Substitutions in a minibinder against a Natrinema protein

The target is the twin-arginine translocation signal domain-containing protein from Natrinema.

Target sequence: MSENDEGRSRRNVLKTSAATVAAGVGTVAAVGTASASDWGIDVGDQVQAWGDFGYAPGWENSDRSGEWTEINHSWAGYVQAIADDDGTTVYKVDWHKLDNDWWIADRFVREI

Starting binder sequence: SIEIIAAILNILIDELSEKGLIDDSQRENMKETISEIVKSKQAKMLKSYMIKFLKFVEEKLKEAAQQ

Backbone model:
């Protein structure tokens, strides 16, 4: 099956990318799991923030908009969702030090 | 203005890179972060970023000056 269903999924991802990934059934999770060790960070992985001089932006929304917070260097959390924002992979992370999950760009995180 | 602050930060980042205090990867990452904040129009976030950046610069210059 080509990924023509991606057209419909793409539209949903644009609206509710975090919820779509979370609700996007085992197919998305299975692909992520099958590729995780070879291709980077997956949902469920523990990550650590690697910000420039101790700082990285955390965003409310997967399109890096809305409310924001500071994610400090070395803070850790578990990946809850993955999305693409204008060609950048972003991760929703349940940060140990914060009360809410916040989205962070891939360049600021490392798997631990 | 947010754009003026961003322009000043970009100049300082380039100067740090020229002096060897940051590498090319750090320079590009910092510039991309500033661009993200400006695109989102988050003036308070840019101010917070600027404060942390200036503290970083101060520490680098203080370290060099105490030699």
């Amino acid at each position: 099956m080509s990924e023509n269903d991606e057209g419909r999924s793409r539209r949903n991802v644009l609206k509710t990318s975090a919820a779509t990934v979370a609700a996007g059934v085992g197919t998305v999770a299975a692909v992520g799991t099958a590729s995780a060790s070879d291709w980077g960070i997956d949902v469920g992985d523990q990550v650590q923030a690697w910000g420039d001089f101790g700082y990285a932006p955390g965003w409310e929304n997967s399109d890096r908009s809305g409310e924001w917070t500071e994610i400090n260097h070395s803070w850790a959390g578990y990946v809850q969702a993955i999305a693409d924002d204008d060609g950048t992979t972003v991760y929703k992370v349940d940060w140990h030090k914060l009360d809410n999950d916040w989205w962070i760009a891939d360049r600021f995180v490392r798997e631990i | 203005s947010i754009e003026i602050i961003a322009a000043i930060l970009n100049i300082l980042i380039d100067e740090l890179s020229e002096k060897g205090l940051i590498d090319d990867s750090q320079r590009e990452n910092m510039k991309e972060t500033i661009s993200e904040i400006v695109k989102s129009k988050q003036a308070k976030m840019l101010k917070s970023y600027m404060i942390k950046f200036l503290k970083f610069v101060e520490e680098k210059l203080k370290e060099a000056a105490q030699q």

All structures and effects described here are computational predictions, and none has been confirmed by experiment.

Round 1 changes binder Met45 to Pro early in helix 3, where methionine rests against target Pro57, Trp59 and Trp68. Relative to the starting design, the substitution strengthens the predicted association, and the variant becomes the parent for further rounds. Pro45 still meets both tryptophans, binder Lys44 replaces Gln42 against target Trp68, and binder Glu36 gains a hydrogen bond to target Trp59. Proline may help by stiffening the first turn of the helix.

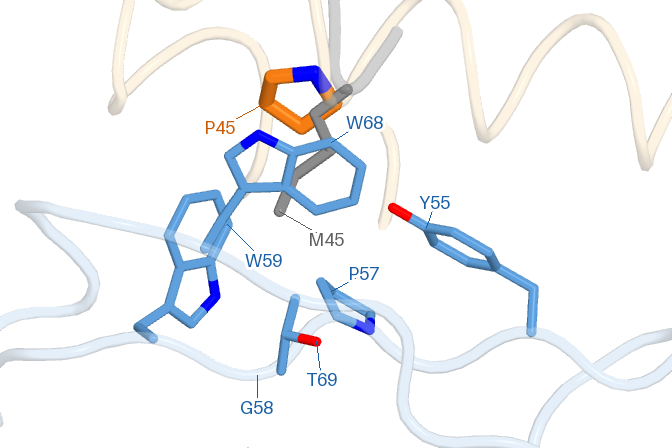
Met45 to Pro, with the old side chain in gray, the new one in orange and target residues, including Pro57, Trp59 and Trp68, in blue. Throughout, dashed lines are the polar contacts of just the one model drawn; only those that persist from model to model count as bonds in the text.

Round 2 changes Glu36 to Tyr in helix 2, where glutamate hydrogen-bonds to target Trp59 and forms salt bridges with target Arg64 and Arg107. In terms of predicted binding, this is a large step backward from the parent. The binder cannot be placed reliably, perhaps because nothing in this sequence makes up for the lost charge pairs.

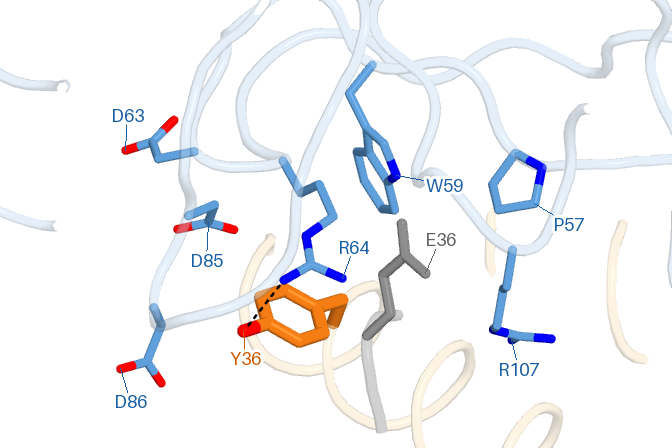
Glu36 to Tyr, with target Trp59, Arg64 and Arg107.

Round 3 changes Lys44 to Glu, reversing the charge of a helix 3 residue that lies against target Trp68. Modelled binding gets much worse. No dependable binding mode emerges, which the original contact does not explain.

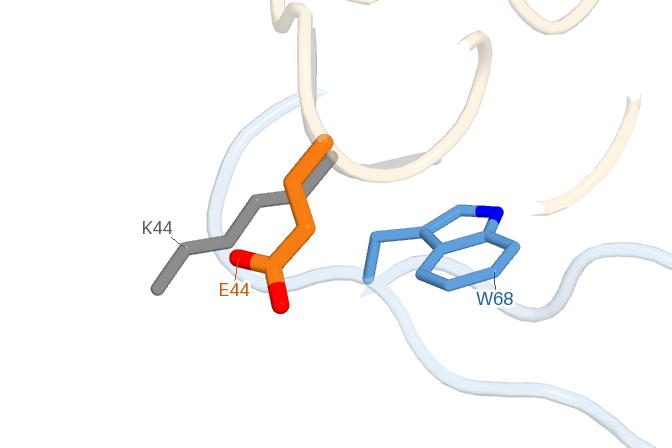
Lys44 to Glu, beside target Trp68.

Round 4 combines Lys39 to Gly in helix 2 with Lys52 to Arg in helix 3. The lysines pair with target Asp86 and Glu70, respectively, and Lys52 also touches target Phe53 and Tyr55. This variant is predicted to be a weaker binder than the parent. Arg52 keeps those contacts and hydrogen-bonds to the target Gly54 backbone, whereas Gly39 has no stable partner. The lost salt bridge may outweigh the gain here.

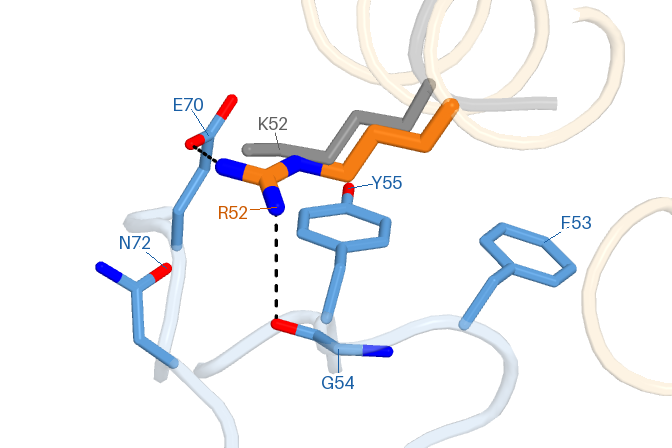
Lys52 to Arg, with target Phe53, Gly54, Tyr55 and Glu70.

Round 5 changes Asn29 to Met in helix 2 and Lys44 to Ile. Asn29 grazes target Asp52 and Arg107, and Lys44 meets target Trp68. Relative to the parent, the pair greatly weakens the computed association. The binder's position becomes uncertain, and neither substitution can be singled out.

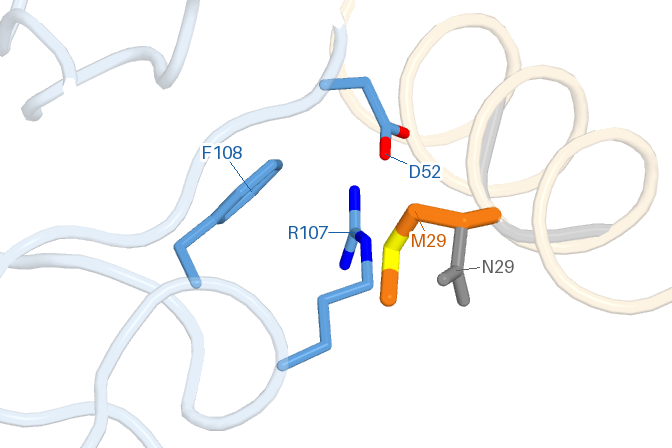
Asn29 to Met, overlaid on the parent's pose near target Asp52, Arg107 and Phe108.

Round 6 changes Thr33 to Ile in helix 2, where threonine touches target Pro57 and Phe108 and hydrogen-bonds to target Arg107. For predicted binding, this is a step back from the parent. The geometry is unresolved, but isoleucine's extra bulk or lack of a hydroxyl could be responsible.

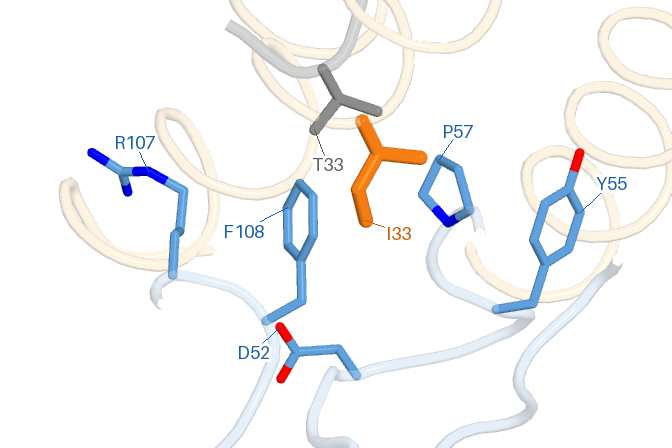
Thr33 to Ile, with target Pro57, Arg107 and Phe108.

Round 7 changes Glu32 to Thr, at a helix 2 position that forms a salt bridge with target Arg107. Here, binding is expected to get much worse. No trustworthy complex results, plausibly because short, neutral threonine cannot replace the charge pair.

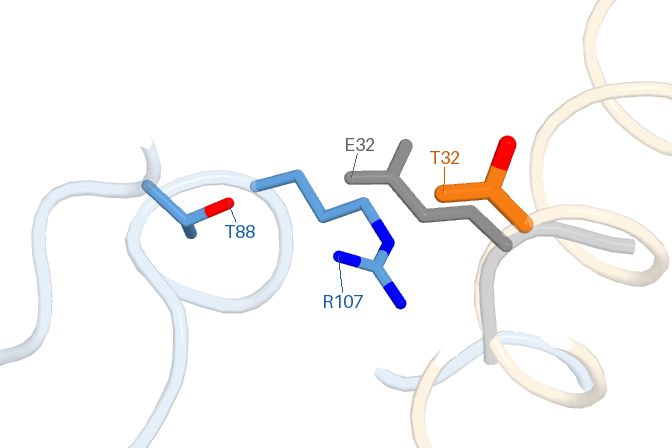
Glu32 to Thr, with target Thr88 and Arg107.

Round 8 changes Pro45 to Ser and Tyr49 to Asp in helix 3. Pro45 contacts target Trp59 and Trp68, and Tyr49 contacts target Phe53 and Tyr55. The variant is modelled as a far weaker binder than the parent. Its placement is unreliable, and small polar side chains probably cover these aromatic surfaces poorly.

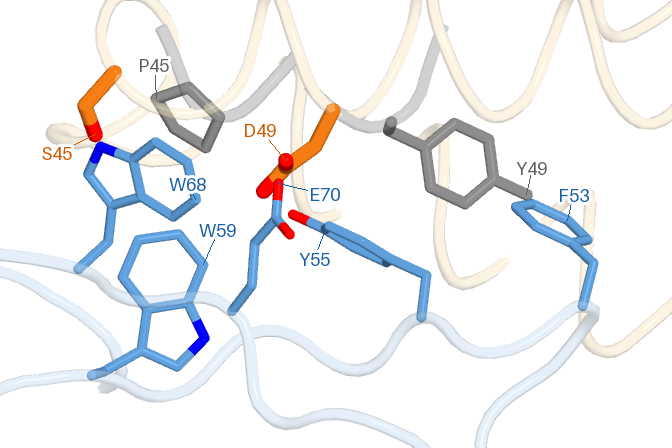
Pro45 to Ser and Tyr49 to Asp, overlaid on the parent's pose with target Phe53, Tyr55, Trp59 and Trp68.

Round 9 changes Gln42 to Tyr, Lys44 to Met and Pro45 to Tyr. Loop residue Gln42 hydrogen-bonds to the target Gly66 backbone, and the other two lie against target Trp68. Compared with the parent, the predicted association weakens sharply. No clear arrangement emerges, possibly because the new rings crowd the start of helix 3.

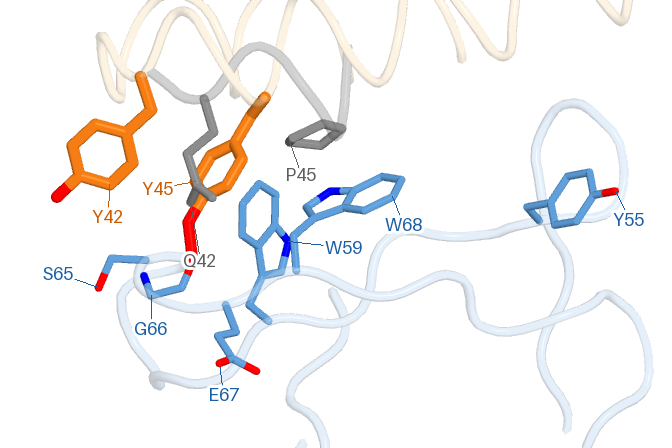
Gln42 to Tyr and Pro45 to Tyr, with target Trp59, Gly66 and Trp68.

Round 10 pairs Lys44 to Glu with Lys52 to Arg. Lys44 touches target Trp68, and Lys52 meets target Phe53, Tyr55 and Glu70. In terms of computed binding, this improves on the parent, and both substitutions are carried forward. Glu44 stays against Trp68, while Arg52 keeps the Glu70 salt bridge and adds hydrogen bonds to target Asn72 and the Gly54 backbone. Since Glu44 alone fares badly in round 3, Arg52 makes the difference in this background, probably through the additional donors of its guanidinium group.

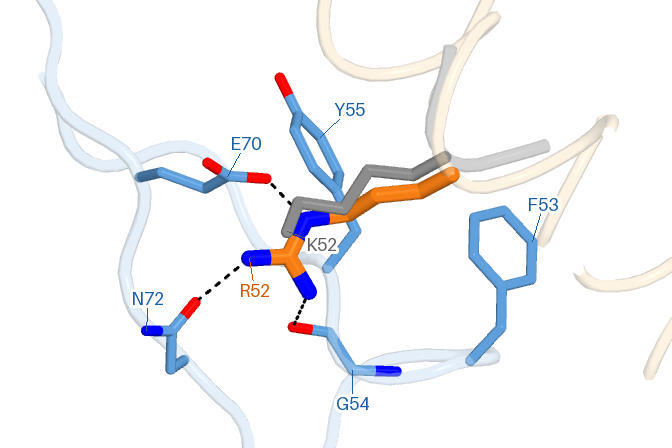
Lys52 to Arg, with target Gly54, Tyr55, Glu70 and Asn72.

Round 11 changes Glu36 to Tyr, Lys39 to Gly and Tyr49 to Phe. Glu36 pairs with target Arg64 and Arg107, Lys39 pairs with target Asp86, and Tyr49 rests on target Phe53 and Tyr55. Predicted binding gets better, and all three substitutions enter the parent. Tyr36 lies against target Trp59, Arg64, Thr88, Ala105 and Phe108, Gly39 only brushes Arg64, and Phe49 keeps its aromatic partners. Binder Asn29 gains hydrogen bonds to target Asp52 and Arg107. Broad ring packing may repay the lost salt bridges, although round 2 suggests that Tyr36 depends on other substitutions.

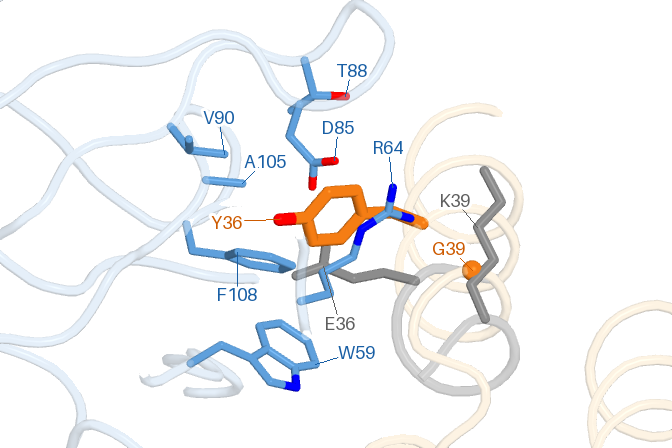
Glu36 to Tyr and Lys39 to Gly, with target Trp59, Arg64, Thr88, Ala105 and Phe108.

Round 12 changes Glu32 to Thr and Ile37 to Gly in helix 2, along with Glu44 to Lys. The old residues contact target Arg107, Tyr55 and Trp68, respectively. This variant is expected to bind far more weakly than the parent. It has no well-defined placement. The lost salt bridge, as in round 7, and a helix loosened by glycine may both contribute.

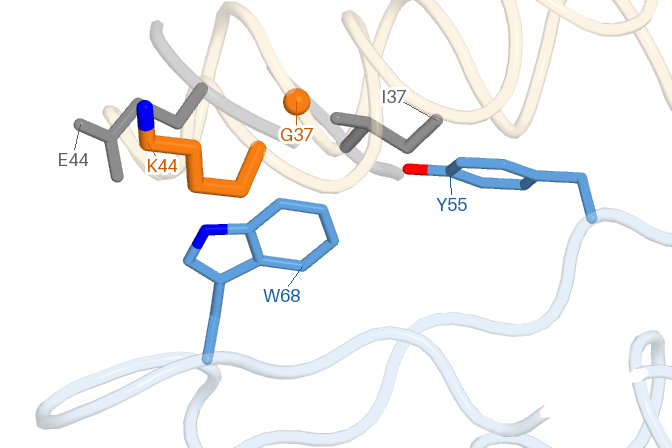
Ile37 to Gly and Glu44 to Lys, overlaid on the parent's pose with target Tyr55 and Trp68.

Round 13 changes Phe49 to Val, where the ring meets target Phe53 and Tyr55. Relative to the parent, this greatly weakens the modelled association. Valine reaches both residues and makes a backbone hydrogen bond to Tyr55, but binder Asn29 loses its bonds to target Asp52 and Arg107. The smaller side chain may let the binder settle differently.

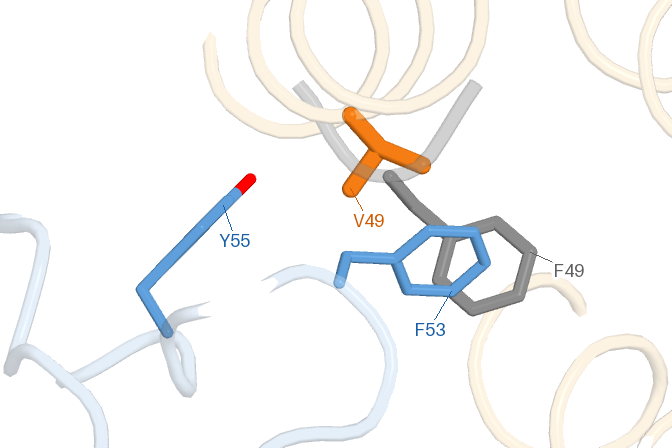
Phe49 to Val, with target Phe53 and Tyr55.

Round 14 changes Gln42 to Leu in the loop, where glutamine hydrogen-bonds to target Trp59 and the Gly66 backbone. In predicted binding, this is a major step back from the parent. Leucine leans on target Trp68 instead, which apparently cannot compensate for the lost polar contacts.

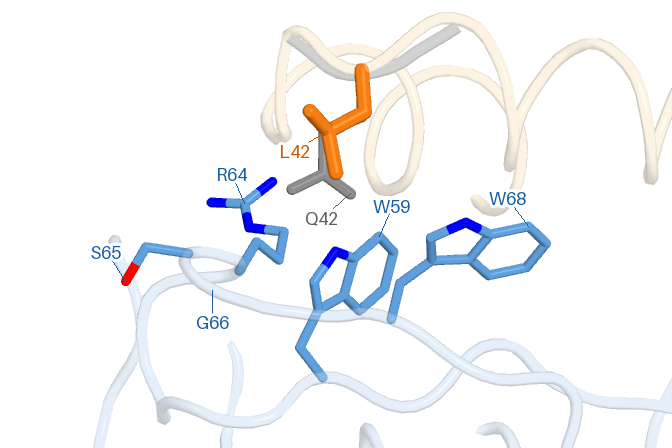
Gln42 to Leu, with target Trp59, Gly66 and Trp68.

Round 15 changes Tyr36 to Asn, Gly39 to Asn and Phe49 to Gln. Tyr36 covers the patch around target Trp59 and Phe108, Gly39 skims target Arg64, and Phe49 meets target Phe53 and Tyr55. Computed binding gets much worse. The complex is poorly defined, plausibly because small amides replace both rings.

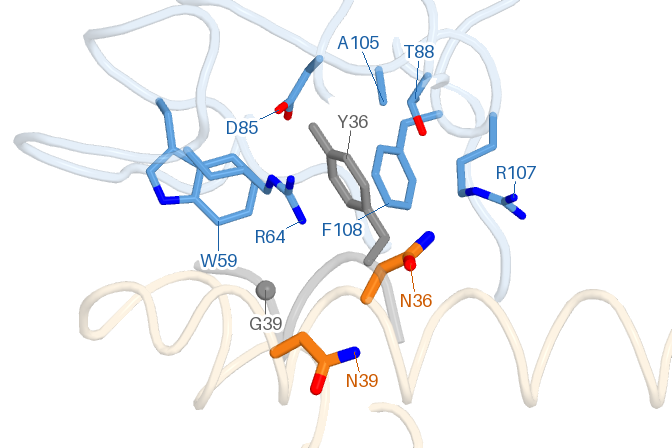
Tyr36 to Asn and Gly39 to Asn, overlaid on the parent's pose with target Trp59, Arg64 and Phe108.

Round 16 changes binder Glu44 to Asp, Phe49 to Tyr and Phe53 to Leu, all in helix 3. The first touches target Trp68, the second target Phe53 and Tyr55, and the third target Phe53. The variant is about the same as the parent in predicted binding and is not carried forward. Each new residue keeps the same partners, suggesting that these conservative changes are tolerated together.

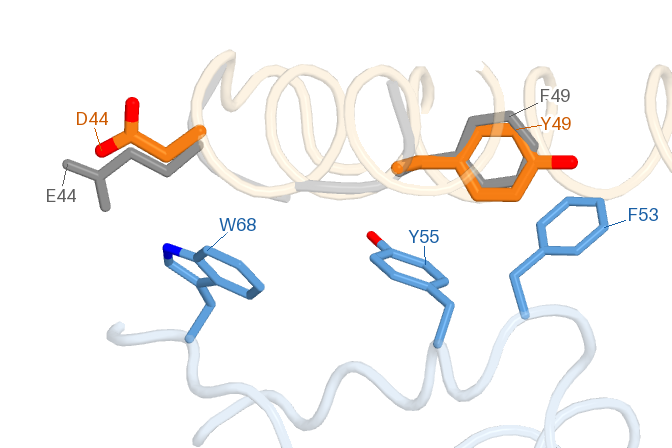
Glu44 to Asp and Phe49 to Tyr, with the parent overlaid on the new pose beside target Phe53, Tyr55 and Trp68.

Round 17 changes Asn29 to Glu and Met30 to Leu in helix 2, and Phe56 to Tyr in helix 3. Asn29 hydrogen-bonds to target Asp52 and Arg107, and the others touch target Phe53. Relative to the parent, the predicted association weakens greatly. Leu30 and Tyr56 keep their partner, but Glu29 brings a negative charge close to Asp52. Repulsion is a likely contributor, though it is not tested separately.

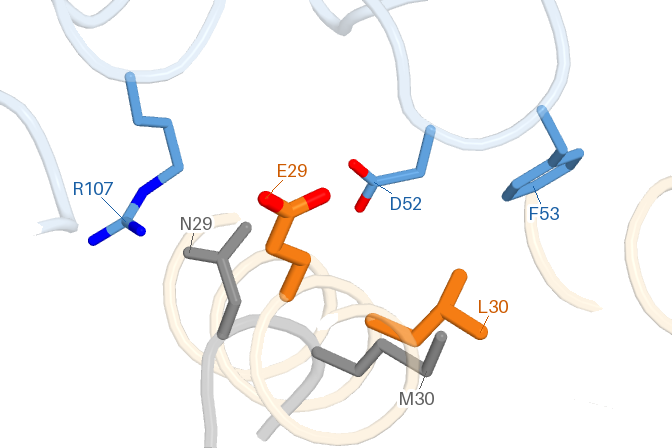
Asn29 to Glu and Met30 to Leu, with target Asp52, Phe53 and Arg107.

The best design is that of round 11, which carries Tyr36, Gly39, Glu44, Pro45, Phe49 and Arg52 and is predicted to bind far better than the starting design.

Final binder sequence: SIEIIAAILNILIDELSEKGLIDDSQRENMKETISYIVGSKQAEPLKSFMIRFLKFVEEKLKEAAQQ

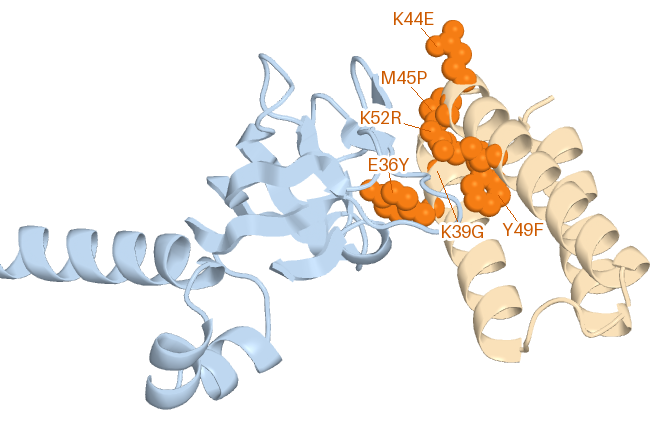
The final complex, with the target in pale blue, the binder in pale orange and side chains that differ from the start as orange spheres.

The predictions favor a binder that covers the target's aromatic residues. This takes a ring at position 49 against target Phe53 and Tyr55, supported by nonpolar side chains at 30, 37, 53 and 56, and proline at 45 against target Trp59 and Trp68. Tyrosine at 36 and glutamate at 44 are favored only alongside other substitutions.

The favored polar contacts join binder Asn29 to target Asp52 and Arg107, binder Glu32 to target Arg107, binder Gln42 to target Trp59 and Gly66, and binder Arg52 to target Glu70 and the nearby backbone. The predictions argue against small or nonaromatic polar residues at 49, leucine at 42, isoleucine in place of Thr33, loss of the acid at 32 and, less certainly, a negative charge at 29.